# A helical minibinder against a lipocalin-like protein

A methionine flanked by glycines sits in a loop of the target, a lipocalin-like protein, its long, greasy side chain set between neighbours that have none. The binder was a helical miniprotein of 72 residues, and each candidate was made by editing the running best and was then compared with it.

Target sequence: MRKIMYALVLFALATPLLASDDSFAGTWKLNAEKTKYTTGTPSKDVTIVIEEQGDNVQVTATGTYVDGSPLSVKYTIPAKGGMGTVETGDFDGISSKMVGKHTRELRYMKDGKEIRTRRMVLSEDGKTMQSTVKGTNATGTKVSGTDFFDKQ

Starting binder sequence: SVNYEGFSEEELEEIILRLIEEYIRKNGKNEEQIRRLLMRQLERAAKDAERLRELIRFLERLIEDAEQRNAQ

In silico complex, binder last:
């Protein structure tokens, strides 16, 4: 039975150490009861998946805008900050900055103009995330407020 | 902090090209990909002086952030 034991040890040793260095990694669901905007109305039923991909982080968000239309956003940002790429969304440019281990800031661009910012803050236990937004949302409405997310 | 209101579109574009290269130098990674993305932003802002000035401010922020990362 040494064959099975060798296979398990070799597999474990050959597996790259893919410990998540990005504290935001995970699946996040909007907590509508905690979400509060001072201007505009928050989106509904938002789920955000944040996945490490080497030196980058891929973000996929799905849900429903206030007008009932489907929310679909996908982008990639460098884990340590800098210019990212946009696959899907109402924006064509994005940049990120890691302000601290538990705080990430995002800036959104459309046609050379900054249209939105977000400041994302993790709770101390890592189970909740606040995302403070200011700017213009995908439906053209000015927004200012804080989305709350629970880790799944 | 610099007021770019007195600059022609050609002058603004020249400034943007220099800022793109400055950011690439300070960022240090993905040079060709980042150049293509930023050049596309310049193309989209062309012929609109206000958008060119906004792109300058965006680039200045990227450079400032890269400097802060490099200092850490």
């Amino acid at each position: 039975m040494r064959k099975i034991m060798y296979a398990l040890v070799l597999f474990a040793l050959a597996t790259p150490l893919l410990a998540s260095d990005d504290s935001f990694a995970g699946t996040w669901k909007l907590n509508a009861e905690k979400t509060k905007y001072t201007t505009g109305t928050p989106s509904k039923d938002v789920t955000i998946v944040i996945e490490e991909q080497g030196d980058n982080v891929q973000v996929t968000a799905t849900g429903t805008y206030v007008d009932g239309s489907p929310l679909s956003v996908k982008y990639t940002i460098p884990a340590k900050g800098g210019m990212g790429t946009v696959e899907t969304g109402d924006f064509d440019g994005i940049s990120s900055k890691m302000v601290g281990k538990h705080t990430r800031e995002l800036r959104y661009m459309k046609d050379g103009k900054e249209i939105r910012t977000r400041r994302m803050v993790l709770s101390e236990d890592g189970k909740t995330m606040q995302s403070t937004v200011k700017g213009t949302n995908a439906t053209g409405t000015k927004v200012s407020g804080t989305d709350f997310f629970d880790k799944q | 902090s610099v007021n770019y209101e007195g600059f022609s579109e050609e002058e603004l574009e020249e400034i943007i090209l220099r800022l793109i290269e400055e950011y690439i130098r300070k960022n240090g990674k993905n040079e060709e990909q980042i150049r293509r993305l930023l050049m596309r932003q310049l193309e989209r802002a062309a012929k609109d002086a206000e958008r060119l000035r906004e792109l300058i401010r965006f680039l200045e922020r990227l450079i400032e952030d890269a400097e802060q990362r490099n200092a850490q």

Every structure and outcome here reflects a computed view of the interface, and none was measured at the bench.

## The binder's third helix

The starting design had no reliably modelled position on the target, so none of its residues could be assigned a partner. That included Arg69, near the end of the third helix, where R69E reversed the charge. With the binder modified in this way, its predicted affinity fell. The candidate could not be placed either, which left no contacts to explain the result.

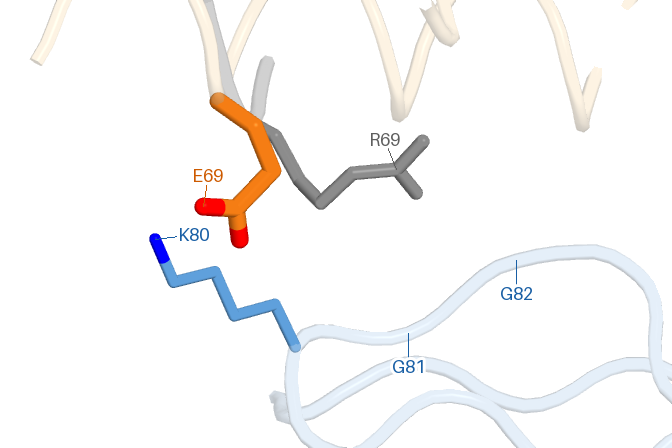
R69E near the target's Lys80, Gly81 and Gly82, with the old side chain in gray, the new one in orange and target residues in blue. Throughout, dashed lines are the polar contacts of just the one model drawn; the text goes by what most predictions agree on, which may be fewer bonds.

E54V exchanged the binder's Glu54, earlier in the same helix, for a small, branched hydrophobic residue. The change seemed to hurt predicted binding. The docking remained uncertain, and I could not tell whether the cost lay in losing the acid or in gaining the valine.

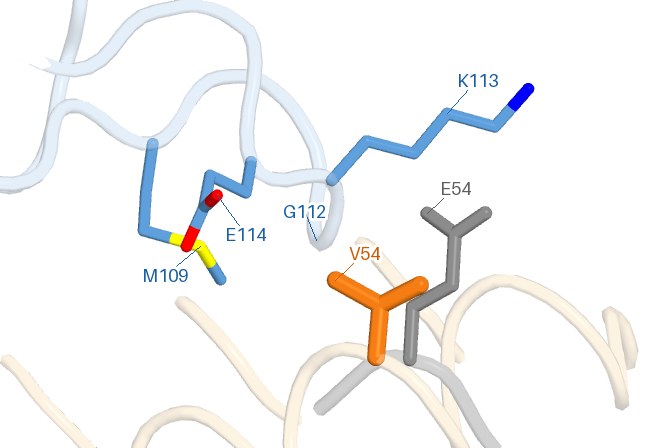
E54V with the target's Met109, Gly112, Lys113 and Glu114.

F58H replaced the binder's Phe58, also without a known partner, with a smaller and more polar ring. The predicted affinity it conferred trailed that of the running best. No trustworthy arrangement emerged, so a loss of useful hydrophobic surface was only a guess from the chemistry.

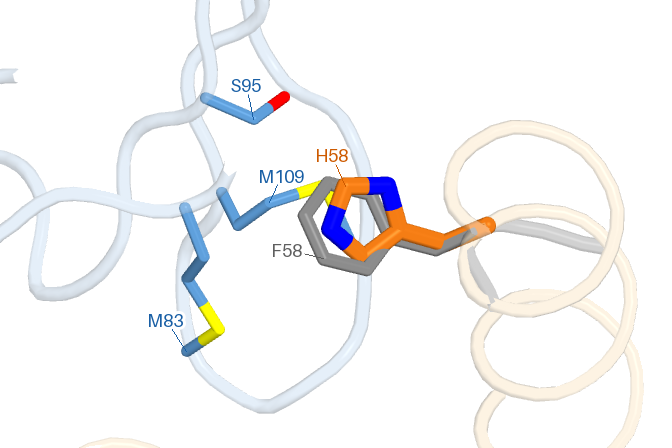
F58H with the target's Met83, Ser95 and Met109.

R69S cut the binder's Arg69 back to a short, neutral side chain. This candidate was predicted to bind about as well as the start, and its position was still unresolved. Set beside the glutamate result, this suggested that the starting design could spare the positive charge more easily than it could accept an acid there. The arginine stayed.

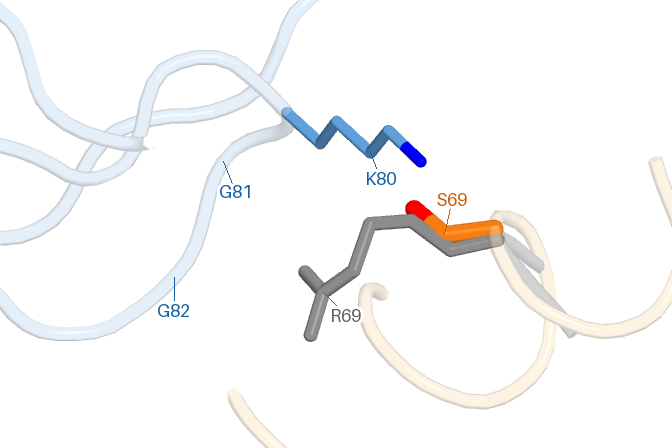
R69S beside the target's Lys80, Gly81 and Gly82.

Through D65Y, the binder traded Asp65, about a helical turn before Arg69, for a large aromatic residue, and its computed affinity dropped. The complex was again too uncertain to interpret. Size and charge had changed together, so neither could be singled out.

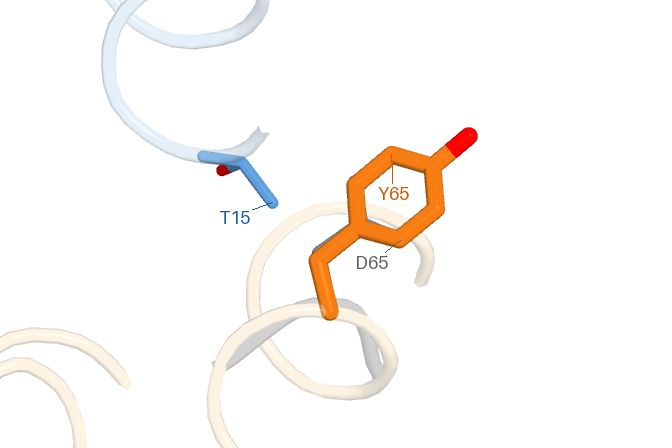
D65Y with the target's Thr15, the old binder laid onto the new pose.

D65E kept the charge of the binder's Asp65 and lengthened the side chain by one methylene. In the prediction, that appeared to hurt as well. There were still no dependable contacts, but the two edits together implied that a negative charge alone could not stand in for aspartate. The start remained the running best.

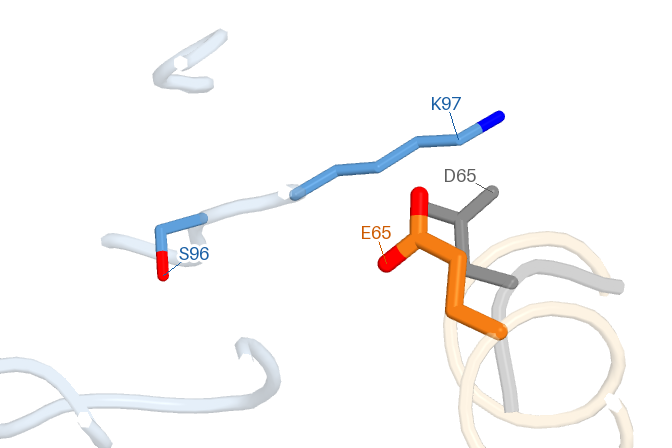
D65E with the target's Ser96 and Lys97.

L55F put an aromatic ring in place of the binder's Leu55, which had no assignable contacts. The predicted affinity far exceeded that of the running best, and the edit was carried forward. The binder now took up a well-defined position, with Phe55 lying against the target's Met109 and its main chain hydrogen-bonded to that of the target's Gly112.

Methionine's flexible, polarizable side chain makes a good partner for an aromatic face. Leucine could in principle have made the same backbone bond, so I inferred that the ring improved the packing and thereby held the two main chains together.

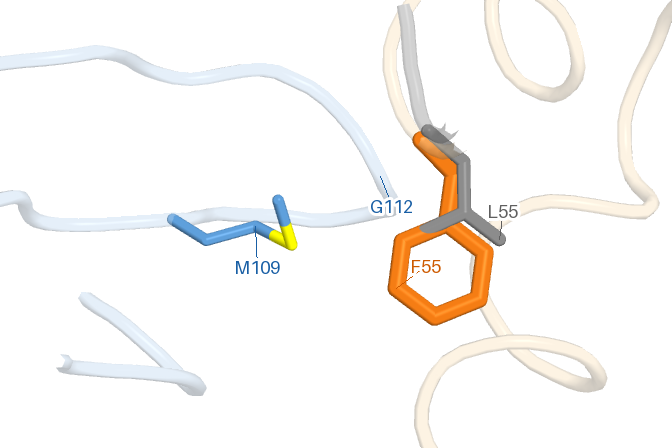
L55F with the target's Met109 and Gly112.

## Around the target's Thr85, Asp111 and Met83

In the new running best, Leu37 on the binder's second helix rested against the target's Thr85, and L37H replaced it with histidine. This candidate was predicted to bind far worse, and it no longer had a settled place on the target. Threonine offers a methyl group as well as a hydroxyl, and leucine probably fitted that small nonpolar patch better than a flat, polar ring could.

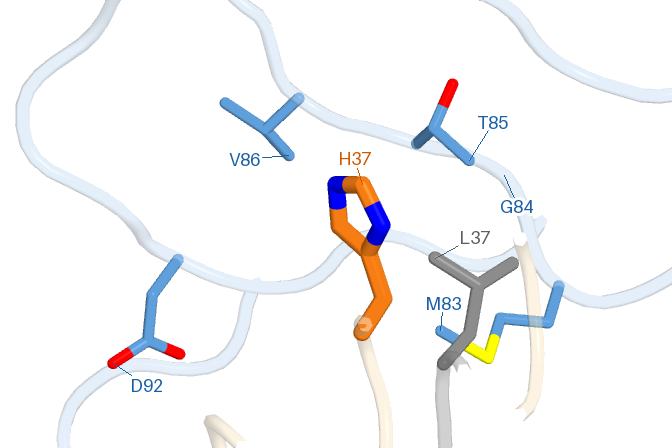
L37H with the target's Met83, Gly84, Thr85, Val86 and Asp92.

R51W altered the binder's Arg51, on the third helix, which donated a hydrogen bond to the backbone of the target's Asp111 and lay along the target's Lys113 despite their like charges. With this edit, predicted affinity fell steeply and the docking became unreliable. Tryptophan removed the possible repulsion, but arginine's reach and flexible hydrogen bonding were apparently worth much more.

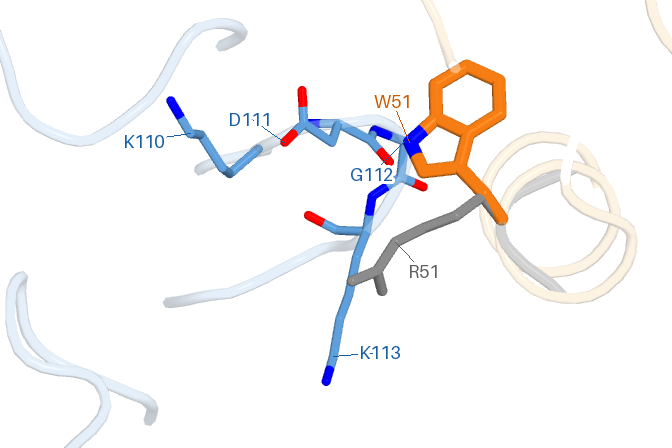
R51W laid onto the earlier design's pose, with the target's Lys110, Asp111, Gly112 and Lys113.

L37T shortened the binder's Leu37, the partner of the target's Thr85. The change seemed to hurt modelled binding, although the complex stayed well defined. Thr37 leaned on the target's Met83 instead. Elsewhere, the binder's Leu62 also reached Met83 and its Arg61 formed a salt bridge with the target's Glu114, while its Phe55 lost contact with the target's Met109. I read this as a shift across the interface, in which the added contacts did not repay the packing that was lost.

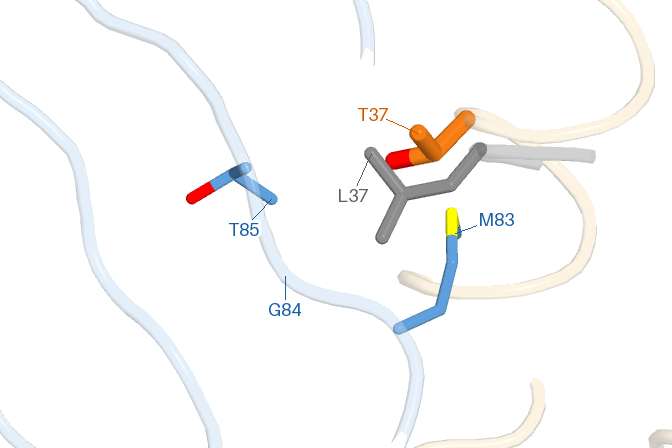
L37T with the target's Met83, Gly84 and Thr85.

Y23H changed Tyr23 on the binder's first helix, a residue that both pressed against the target's Met83 and hydrogen-bonded to its backbone. The computed affinity lagged far behind that of the running best, and the candidate could not be placed with confidence. Histidine is also aromatic and can donate a hydrogen bond, but it is shorter. It probably could not cover the methionine and reach the backbone at once.

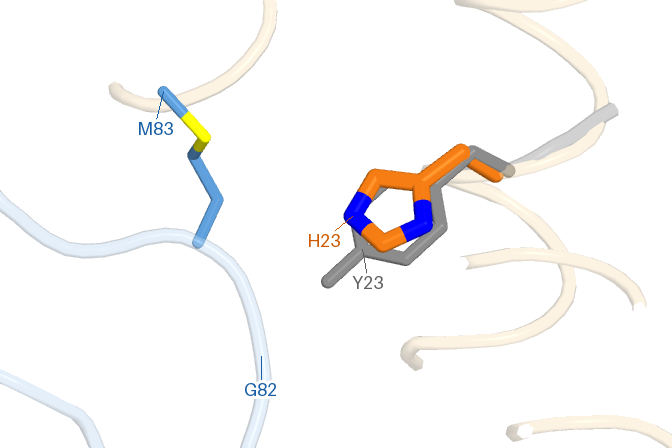
Y23H laid onto the earlier design's pose, with the target's Gly82 and Met83.

## The methionine loop and its charged surroundings

R61K substituted lysine for the binder's Arg61, which lay against the target's Arg107, close to the positive charges of both that residue and the target's Lys97. The interface was predicted to bind much more weakly, and no clear binding mode survived. Lysine kept the unfavorable charge while giving up the flat guanidinium group. Such a group can stack against another arginine, which may have been what made the original pairing tolerable.

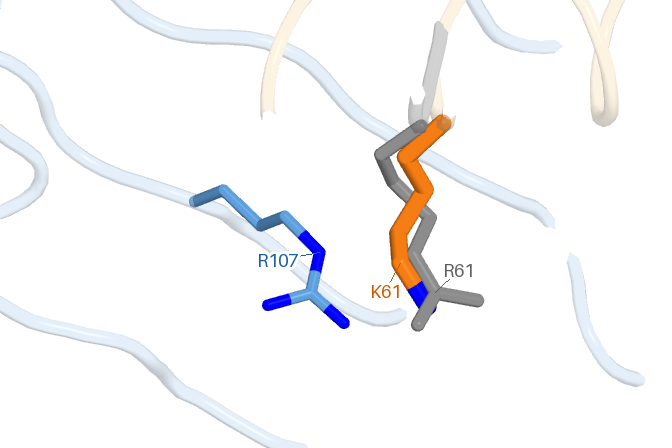
R61K with the target's Arg107.

L38W enlarged Leu38, on the binder's second helix, which nestled against the target's Met83. Once the binder was modified this way, its expected affinity dropped sharply and its position became uncertain. Both side chains are hydrophobic, so shape was the likelier problem. With the binder's Tyr23 also on that methionine, there may have been no room for an indole.

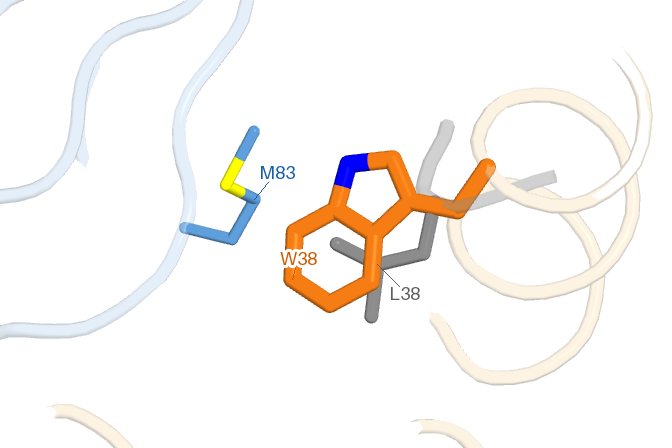
L38W laid onto the earlier design's pose, with the target's Met83.

R69K changed the binder's Arg69, which only grazed the target's Lys80, Gly81 and Gly82. The edit appeared to hurt predicted binding. Yet Lys69 packed against Lys80 and hydrogen-bonded to the backbone of Gly81, and the binder's Leu62 gained contact with the target's Met83. These contacts did not explain the outcome, a reminder that a busier interface need not be a better one.

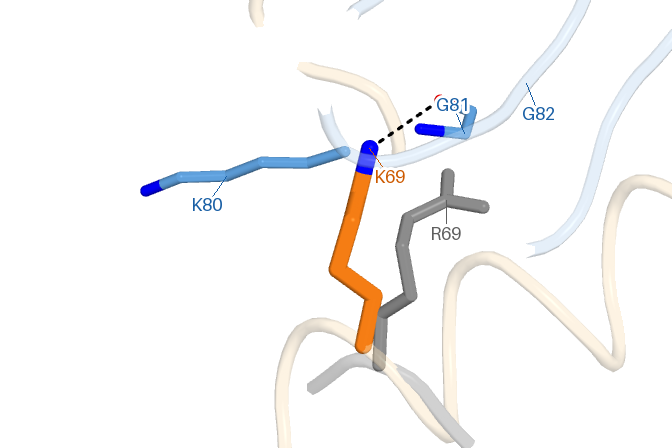
R69K with the target's Lys80, Gly81 and Gly82.

R44D reversed the charge of Arg44, on the binder's second helix, which lay against the target's Asp92 and formed a salt bridge with it. The predicted affinity fell far short of that of the running best, and the binder lost its defined placement. The likely reason was that a short acid could reproduce neither the packing nor the ion pair, and would have set one carboxylate facing another.

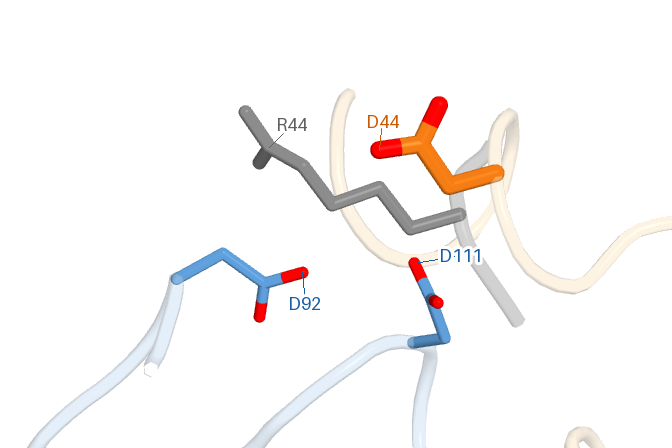
R44D laid onto the earlier design's pose, with the target's Asp92 and Asp111.

Q68E turned the amide of the binder's Gln68, which hydrogen-bonded to the target's Lys97, into an acid. For this candidate the interface was predicted to bind better, and Q68E joined L55F in the running best. Glu68 made a salt bridge with Lys97, and the binder's Arg61 gained another with the target's Glu114. Glutamate has almost the same shape as glutamine, so the edit probably added charge attraction to a contact whose geometry already worked.

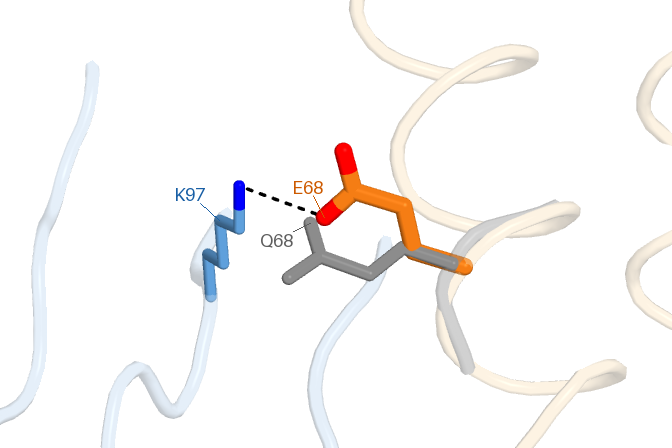
Q68E with the target's Lys97.

## Along the target's strands

E54S shortened the binder's Glu54, which rested on the target's Lys113. With this edit the binder's predicted affinity rose greatly, and the candidate became the running best. Ser54 kept the contact with Lys113 and added a hydrogen bond to the backbone of the target's Glu114. The binder's Gln41 now touched the target's Met109 and bonded to the backbone of its Gly112, while the binder's Phe58 reached the target's Arg107.

Some contacts were given up. The binder's Lys47 and Arg61 lost their salt bridges to the target's Asp111 and Glu114, respectively, and its Arg51 came away from the target's Lys113. My inference was that a small hydroxyl-bearing residue let the helix settle against the strand, and that this fit outweighed the lost ion pairs. Valine had also removed the acid but could offer no such side-chain bond, although it was tried in the starting design and the comparison was therefore imperfect.

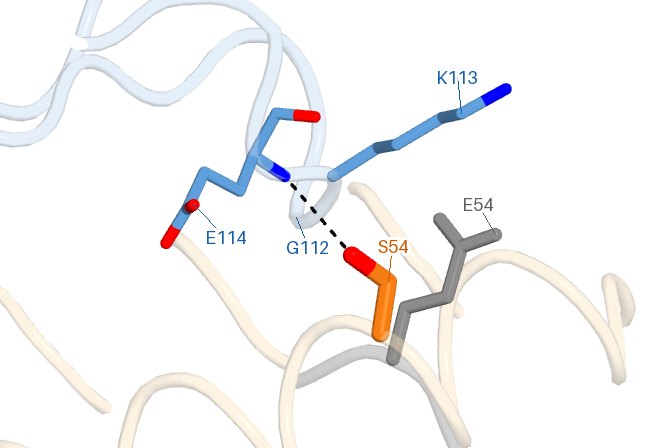
E54S with the target's Gly112, Lys113 and Glu114.

L37K placed a long, charged side chain where the binder's Leu37 still met the target's Thr85. The modelled affinity trailed that of the running best by a wide margin. Lys37 stayed against Thr85 and even hydrogen-bonded to it, but the binder's Phe58 lost contact with the target's Ser95. The new bond may not have paid for drawing a charge partly out of water. Histidine, threonine and lysine had all fared worse here, which pointed to a preference for leucine's shape and nonpolar surface.

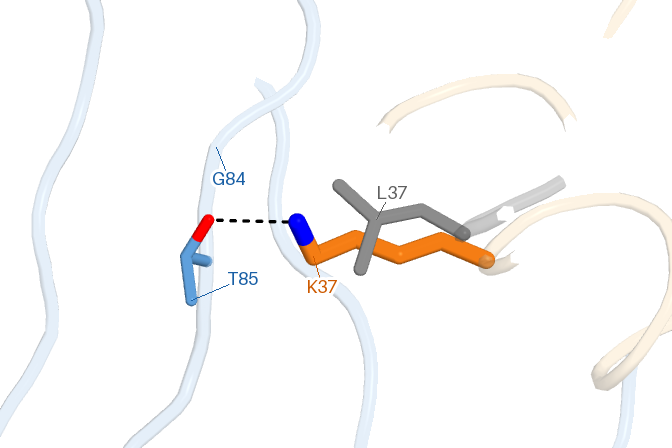
L37K with the target's Gly84 and Thr85.

R61Q neutralized the binder's Arg61, which still lay against the like-charged Arg107 of the target. The predicted affinity roughly equalled that of the running best, so the edit was not kept. Gln61 preserved the packing on Arg107 without the repulsion. Glutamine and arginine both end in flat groups, whereas lysine does not, so shape may have mattered more than charge, with the caveat that lysine was tried in an earlier design.

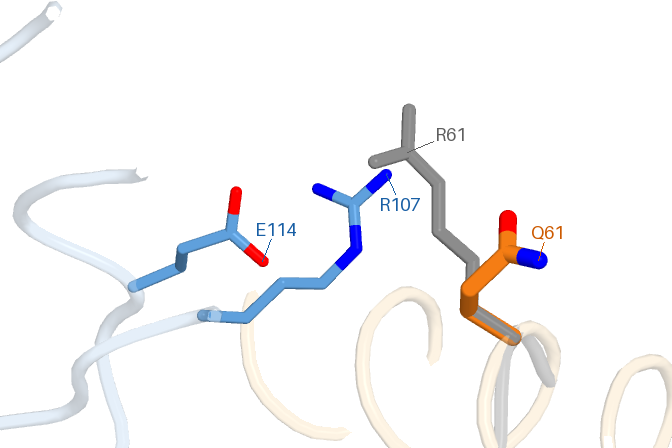
R61Q with the target's Arg107 and Glu114.

## The interface as a whole

The best design overall was E54S+L55F+Q68E. It was predicted to bind far better than the start, with a confidently modelled interface.

Final binder sequence: SVNYEGFSEEELEEIILRLIEEYIRKNGKNEEQIRRLLMRQLERAAKDAERLRSFIRFLERLIEDAEERNAQ

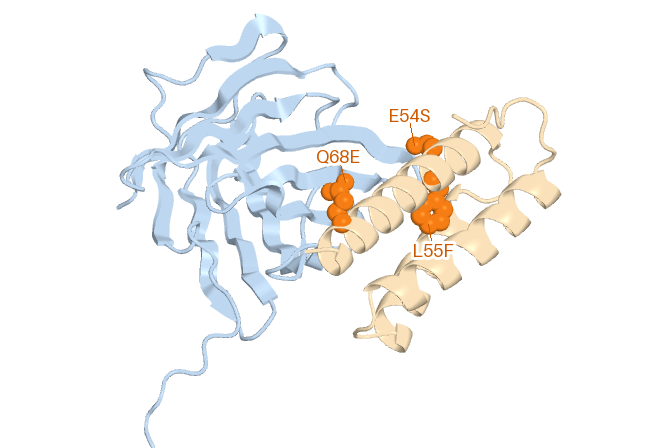
The whole final complex, with the target in pale blue, the binder in pale orange and the side chains changed by E54S+L55F+Q68E as orange spheres.

The predictions favored a binder that covered the target's Met83 and Met109 with well-fitted hydrophobic side chains. The binder's Tyr23, Leu38 and Leu62 gathered around Met83, its Phe55 lay on Met109, and its Phe58 spanned both. Alongside them, leucine was the preferred residue at binder position 37, against the target's Thr85. Hydrogen bonds to the target's backbone appeared to fix this packing in place, coming from the binder's Tyr23, Gln41, Arg51, the small Ser54 and the main chain of Phe55.

Around that core, the favored charges were mostly complementary. The binder's Arg44 faced the target's Asp92, and its Asp65 and Glu68 faced the target's Lys97. The binder's Lys29 and Glu50 also paired with the target's Asp55 and Lys113, respectively, though no edit tested them. Binder position 61 accepted arginine or glutamine against the target's Arg107.

On the binder, the predictions argued against polar residues at position 37, histidine at 23 or 58, tryptophan at 38 or 51, valine at 54, tyrosine at 65, and an acid at 44 or 69. They also disfavored the seemingly conservative lysine at 61 or 69 and glutamate at 65, so a matching charge was not enough without a side chain of suitable length and shape.